The starting design is a 91-residue helical minibinder that lays its first two helices, and the loop between them, against a Serratia protein of the plasmid fertility inhibition factor family. All structures and outcomes here are computed predictions, untested by experiment.

Target sequence: MDQAISDTSESYIVIADRDKLLSAWRNTPNSIVPELSRGDESAWRRDRKFHEAEACFAIGAGNPVPLATPQWRFILDSGLPVPALGFIDGITRTIWLLANGAERFPVHTYHHRDAQLLQRGIGHRSASPIAVKTLFFQYAGAVLPRHLRYKAELKEPPKGA

Starting design: MSKKEKKKRNKQLKEFLKTFKDQLDLMKDLLEVKAESEDEDEEDEEFERFIKQTKKYLKKMSVMLKTVGKNFPEYAEQVEELQKEYDKLFN

Backbone model:
């Protein structure tokens, strides 16, 4: 089955490093979720939405979990320009992965520049940003963990690739 | 100057120098990302504004950096290194 990617899609995947993501998130001023961004496993597991993520992940391949979408925001903190790590979506999925010991995991963003910024700030040093369009072309080498696949699942690599 | 006042001053100076270094590293990263993405069709107004804000901050603080080097010899070597990094980015 072909994965249909919109011709206007500018989507990228960055392999986040646990420690870099936590450092950036914890150091973000004026977080809207400081109890999570500065929390630990116990705090994450107590979050009211944590059980929703756990239920979604427990379903497995029958319910592929969408990637989180972190995004840098550019703010002034008392006159100091700071990049601030936030999320368009996926805080709960992220704390579930962190609480379950993920050392690295894919995240999604829009635009090449945003992917480069994420790679520099939170990306695992052994990986580079991956354009989503190339994943369809390079299916035979599957670069994502199975539980983080896109909704339209590819079942076998193309023959004769 | 009292012992308490000297300790507070030294803490403030160390924080200033660390912040200046952090902003230099940020500017370097922003400029490298800008160079790597110059082929993109759309200008990102928020990104460009942030680069300008970071440059403006560093320019204002570079004046204070010189004053720190003149008035606090224990930091003169660190100030000189930061000044060299600043000059490399903007000259």

On the target's strands, Phe74, Leu76 and the stretch from Leu80 to Pro83 form a hydrophobic surface. The binder covers it with Thr19, Gln23 and Leu26 from helix 1 and Glu46, Phe47, Phe50, Gln53 and Tyr57 from helix 2. On a neighboring target helix, Arg120 forms salt bridges with binder Asp29, Glu32 and Glu36, Leu117 meets binder Val33 and Phe47, and His112, Arg113 and Asp114 face the end of helix 1 and the loop. This design is the first reference, and each variant is built on the reference of the moment and compared with it.

The first variant is E40Q/D44E/Y57I. In the binder's loop, Glu40 hydrogen-bonds to target His112 and Asp44 lies near the like-charged target Asp114, while Tyr57 on helix 2 rests on target Leu80 and Pro81. Following these changes, the target is predicted to be bound less well than by the reference. The variant has no reliable placement on the target, so its contacts cannot be read and no single change can be blamed.

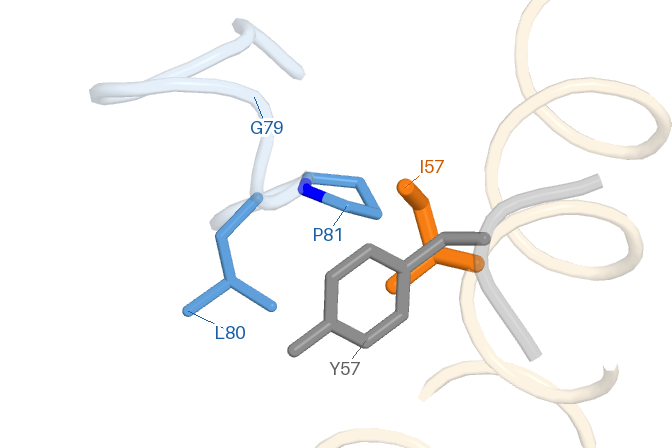
Y57I beside target Gly79, Leu80 and Pro81, with the old side chain in gray, the new one in orange and target residues in blue. In every panel, a dashed line is a polar contact in that particular model; the description keeps to bonds found in a majority of the models.

S37T changes a serine at the end of helix 1 that hydrogen-bonds to target Arg113. The binder bearing S37T is predicted to stick to the target better than the reference, and replaces it. Thr37 keeps the hydrogen bond and also nestles against target His112 and Arg113, so the added methyl group probably improves the fit without sacrificing the hydroxyl. Nearby, binder Asp44 gains a salt bridge to that arginine, though binder Glu46 loses its hydrogen bond to the backbone of target Phe74.

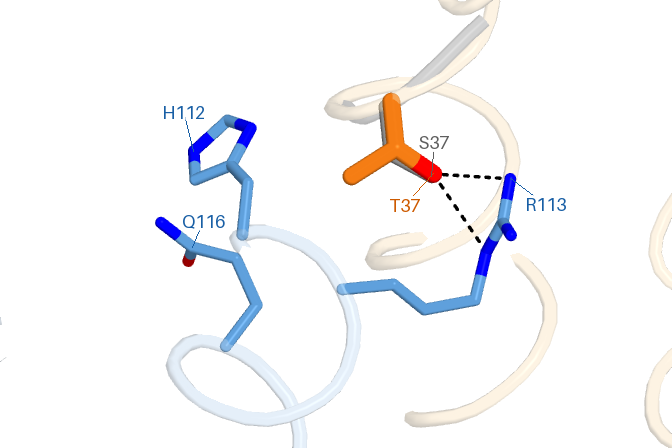
S37T with target His112, Arg113 and Gln116.

Q53I replaces a helix 2 glutamine that lies against target Leu76. Following Q53I, predicted binding is reduced, and the change is dropped. Ile53 meets target Pro81 instead, and binder Phe50 loses touch with target Pro83. A branched side chain may fit poorly one turn from the bulky Phe50.

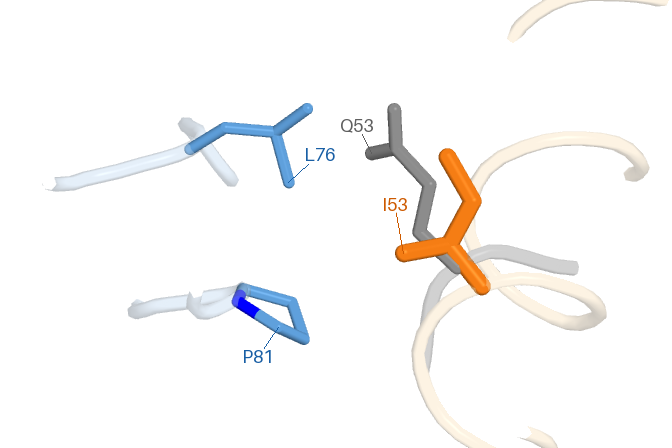
Q53I with target Leu76 and Pro81.

E42P/Y57F alters loop residue Glu42, which only grazes target Arg113, and Tyr57, whose ring covers target Leu80 and Pro81. All told, this variant is predicted to bind more strongly, and both changes are carried forward. The new residues touch what the old ones did, while binder Val33 gains contact with target Arg113 and binder Thr19 leaves target Leu80. Proline may stiffen the loop, and the tyrosine hydroxyl looks dispensable on a nonpolar patch, but neither change is tested alone.

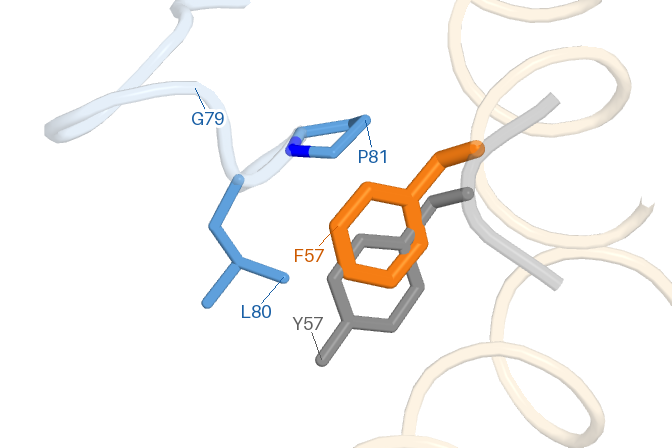
Y57F with target Gly79, Leu80 and Pro81.

D44N removes the charge from Asp44, which now leans on target Arg113 and forms a salt bridge with it. The computed effect on binding is neutral, and the reference stands. Asn44 stays against the arginine without the salt bridge, suggesting that this charge pair brings little net benefit.

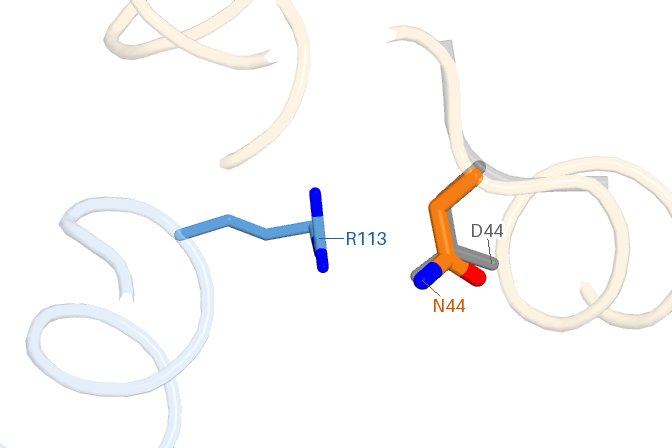
D44N with target Arg113.

M64K replaces a helix 2 methionine that has no lasting contact with the target. Its predicted effect on binding is favorable, and Lys64 joins the reference. The lysine makes no lasting contact either, so the interface does not explain the gain.

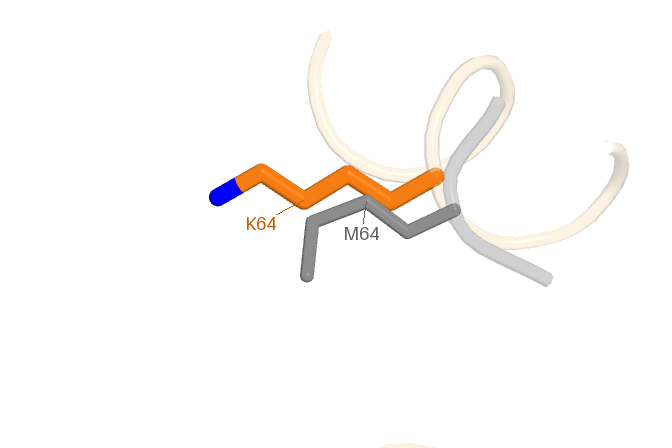
M64K, with no target residue near enough to draw.

D44N is tried again on this reference, where Asp44 both pairs with target Arg113 and sits close to target Asp114. Following D44N, the target is expected to be bound about as well as by the reference, which keeps its aspartate. Asn44 still touches the arginine, although binder Asp41 no longer does. Removing the charge may give up an attraction and a repulsion that roughly cancel.

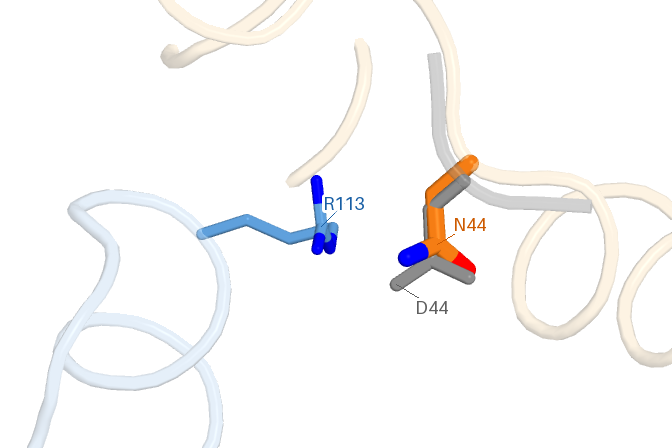
D44N next to target Arg113.

Q53I also returns, again replacing the glutamine that rests on target Leu76. The binder bearing it is predicted to hold the target less well than the reference. As before, Ile53 shifts to target Pro81 and binder Phe50 comes off target Pro83, which supports the idea of a local mismatch between the two binder side chains.

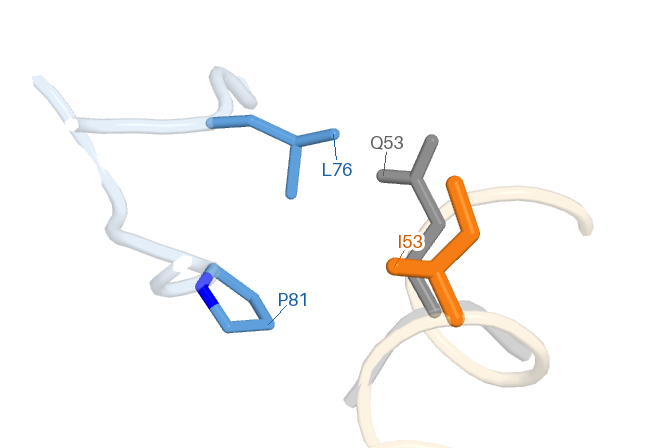
Q53I near target Leu76 and Pro81.

E5S/Q53I/S62I combines that change with others at Glu5 in helix 1 and Ser62 in helix 2. Of the old residues, only Gln53 consistently touches the target, at Leu76. Following these changes, modelled binding is greatly reduced. Ile53 again meets target Pro81 and binder Phe50 again loses target Pro83, while binder Gln23 and Leu30 gain contacts with target Pro81 and Phe74, respectively. Ser5 and Ile62 stay out of the interface, so the contacts leave the larger loss unexplained.

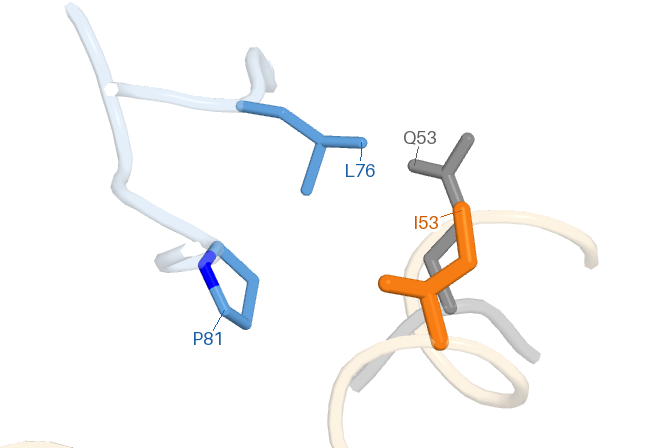
Q53I, as part of E5S/Q53I/S62I, with target Leu76 and Pro81.

F50Y adds a hydroxyl to the helix 2 ring that sits among target Phe74, Pro81, Val82 and Pro83. All told, the F50Y variant is predicted to bind far more weakly. Tyr50 hydrogen-bonds to the backbone of target Phe74 and touches that residue and Ile75, but leaves Pro81 through Pro83. Binder Asp41 and Pro42 also lose hydrogen bonds to target Arg113. The longer, more polar side chain probably cannot sit where phenylalanine does, and accommodating it seems to disturb the loop.

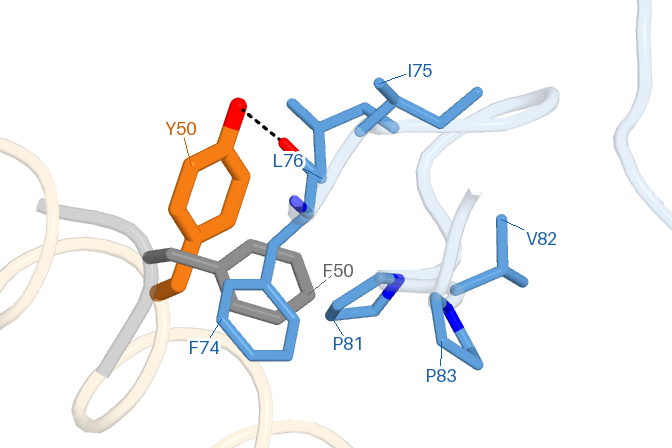
F50Y among target Phe74, Ile75, Leu76, Pro81, Val82 and Pro83.

M27L changes a helix 1 methionine that does not engage the target. The predicted effect on binding is neutral, and the change is not kept. Leu27 is likewise uninvolved, as might be expected of a conservative swap outside the contact surface.

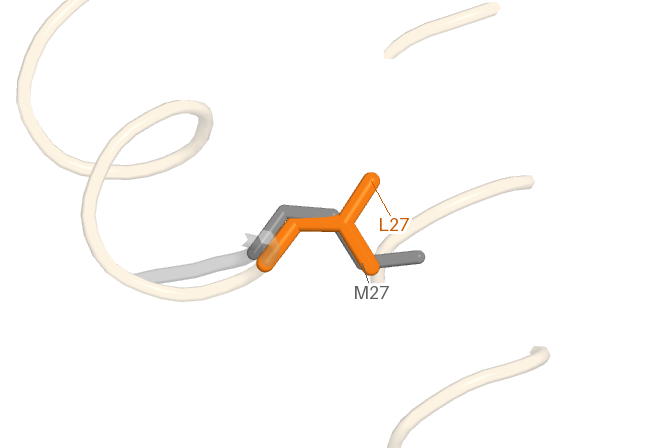
M27L, with no target residue close enough to show.

E15K reverses the charge at Glu15, another helix 1 residue without a regular partner on the target. Its computed effect on binding is essentially nil, and the reference is unchanged. Lys15 finds no partner either, so charge here appears to matter little.

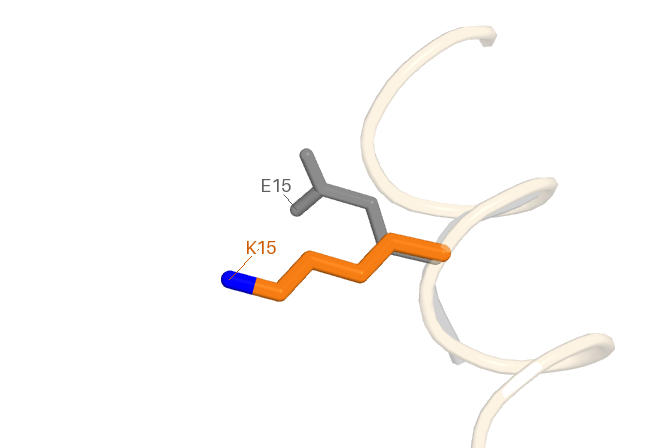
E15K, with no target residue within drawing range.

L26N/F50M replaces Leu26, which touches target Pro83 from helix 1, and Phe50, which spans target Phe74 and Pro81 through Pro83. Following this pair, the target is predicted to be bound far less well than by the reference. Asn26 moves to target Phe74 and Met50 to target Arg73 and Phe74, and the loop's contacts rearrange. Both new residues abandon the stretch from Pro81 to Pro83, a plausible cause of the loss, though their shares cannot be separated.

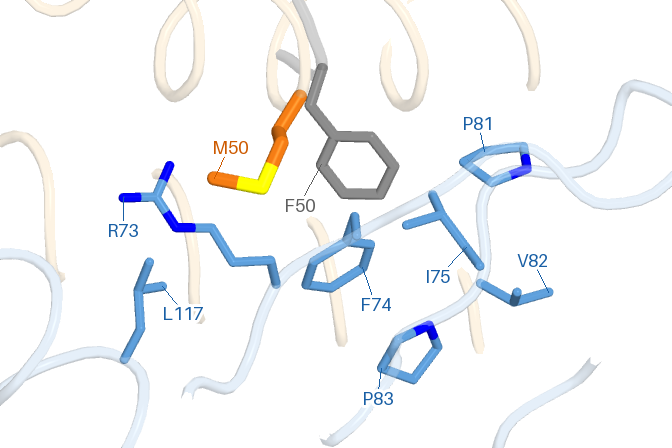
F50M with target Arg73, Phe74, Ile75, Pro81 through Pro83 and Leu117.

T37N/F50Y changes Thr37, which lies against target His112 and Arg113, together with Phe50 on the target's hydrophobic strands. The binder bearing both is predicted to stick far worse than the reference, and no dependable bound arrangement emerges. F50Y alone causes a large drop, so this says little about Asn37.

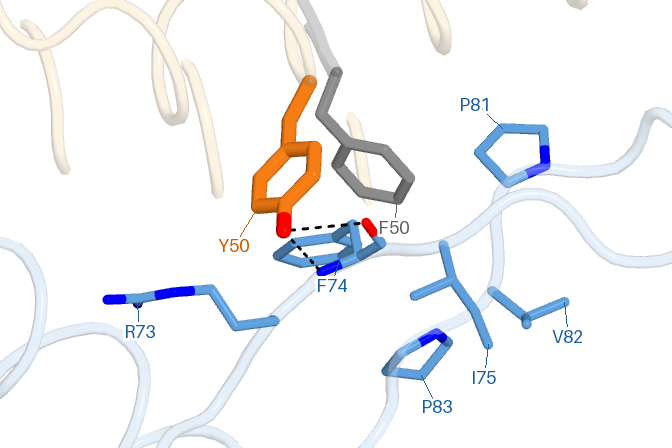
F50Y, as part of T37N/F50Y, with target Arg73 through Ile75 and Pro81 through Pro83.

D44N/F50A/Q53I changes Asp44, beside target Arg113 and Asp114; Phe50, on target Phe74 and Pro81 through Pro83; and Gln53, on target Leu76. Following these changes, predicted binding is enhanced, and the variant becomes the reference. Asn44 hydrogen-bonds to target Asp114, Ala50 touches target Phe74 and Pro81, and Ile53 reaches across target Leu76, Leu80 and Pro81. Binder Leu26 trades target Pro83 for Phe74 and Pro81, and binder Leu30 also settles on that phenylalanine.

D44N alone is neutral and Q53I alone is harmful, so context evidently matters. Alanine probably frees room for Ile53 and the helix 1 leucines to close onto the strands. F50A is never tried alone, however, and the credit belongs to the combination.

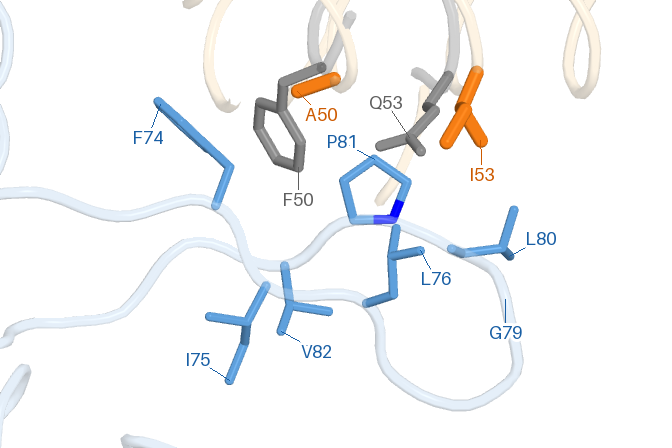
F50A and Q53I with target Phe74 through Leu76 and Gly79 through Val82.

E43P/V79A alters Glu43 in the loop and Val79 in helix 3, neither in sustained contact with the target. All told, the variant is predicted to bind much like the reference, and is set aside. Pro43 just brushes target Arg113, and Ala79 stays clear. Binder Pro42 gains a backbone hydrogen bond to that arginine, while binder Thr37, Asn44 and Glu48 lose polar contacts, so the region may be exchanging interactions of similar worth.

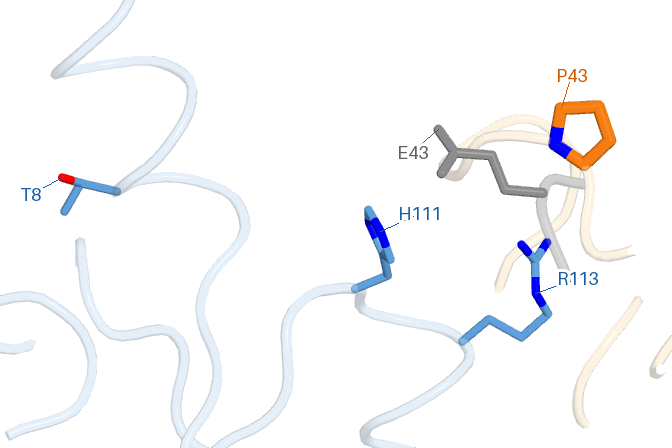
E43P with target Thr8, His111 and Arg113.

M27L/T54A/Q78R makes a change in each binder helix, and of the old residues only Thr54 even skims the target, at Pro81. The modelled effect on binding is neutral, leaving the reference in place. Ala54 keeps that glancing contact, Leu27 and Arg78 stay uninvolved, and binder Gln23 gains some packing against target Pro81. The changed positions seem peripheral to binding.

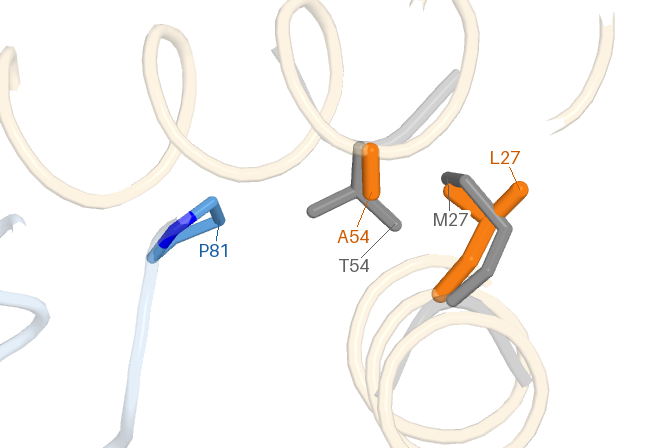
T54A and M27L with target Pro81.

A76G/K84E/E85Y changes Ala76, Lys84 and Glu85 in the binder's helix 3, none of which holds a contact with the target. The predicted effect on binding is negligible, and the changes are not kept. The new residues also stay out of the interface, consistent with helix 3 serving as scaffold.

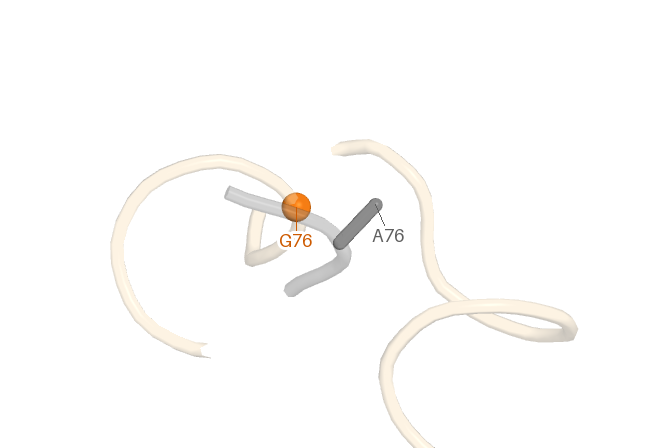
A76G, with no target residue near enough to appear.

The best design is the one reached with D44N/F50A/Q53I. It carries S37T/E42P/D44N/F50A/Q53I/Y57F/M64K relative to the start and is predicted to bind far better, with a confidently modelled interface.

Final design: MSKKEKKKRNKQLKEFLKTFKDQLDLMKDLLEVKAETEDEDPENEEFERAIKITKKFLKKMSVKLKTVGKNFPEYAEQVEELQKEYDKLFN

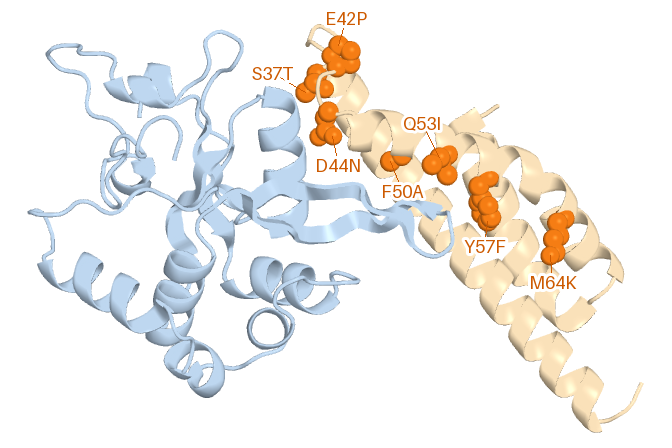
The whole final complex, with the target in pale blue, the binder in pale orange and the side chains that differ from the start as orange spheres.

On the target's strands, the predictions favor close nonpolar coverage of Phe74, Leu76, Leu80 and Pro81. The binder supplies it with Leu26, Leu30, aromatic Phe47 and Phe57, and a small Ala50 paired with a branched Ile53. In that arrangement, contact with target Pro83 is dispensable. Polar side chains secure the edges, with binder Gln23 hydrogen-bonding to the backbone of target Pro81, and binder Glu46 and Arg49 to that of target Phe74. Glu46 also pairs with target Arg73.

On the target's helix, the favored design surrounds Arg120 with acidic binder residues at 29, 32 and 36, and covers Leu117 with binder Val33 and Phe47, although none of these positions is varied. Threonine is preferred to serine at binder position 37, against target His112 and Arg113. Binder Glu40 and Glu48 give those same residues polar partners, and a neutral Asn44 suits target Asp114.

The predictions argue against tyrosine at binder position 50, against Met50 combined with Asn26, and against Ile53 while Phe50 remains. Keeping a ring at 57 is the cautious choice, though its only removal comes with other changes. Changes away from the interface mostly offer little, with Lys64 an unexplained exception. Above all, the predictions favor choosing positions 50 and 53 together, since a side chain that hurts beside a large neighbor can fit well beside a small one.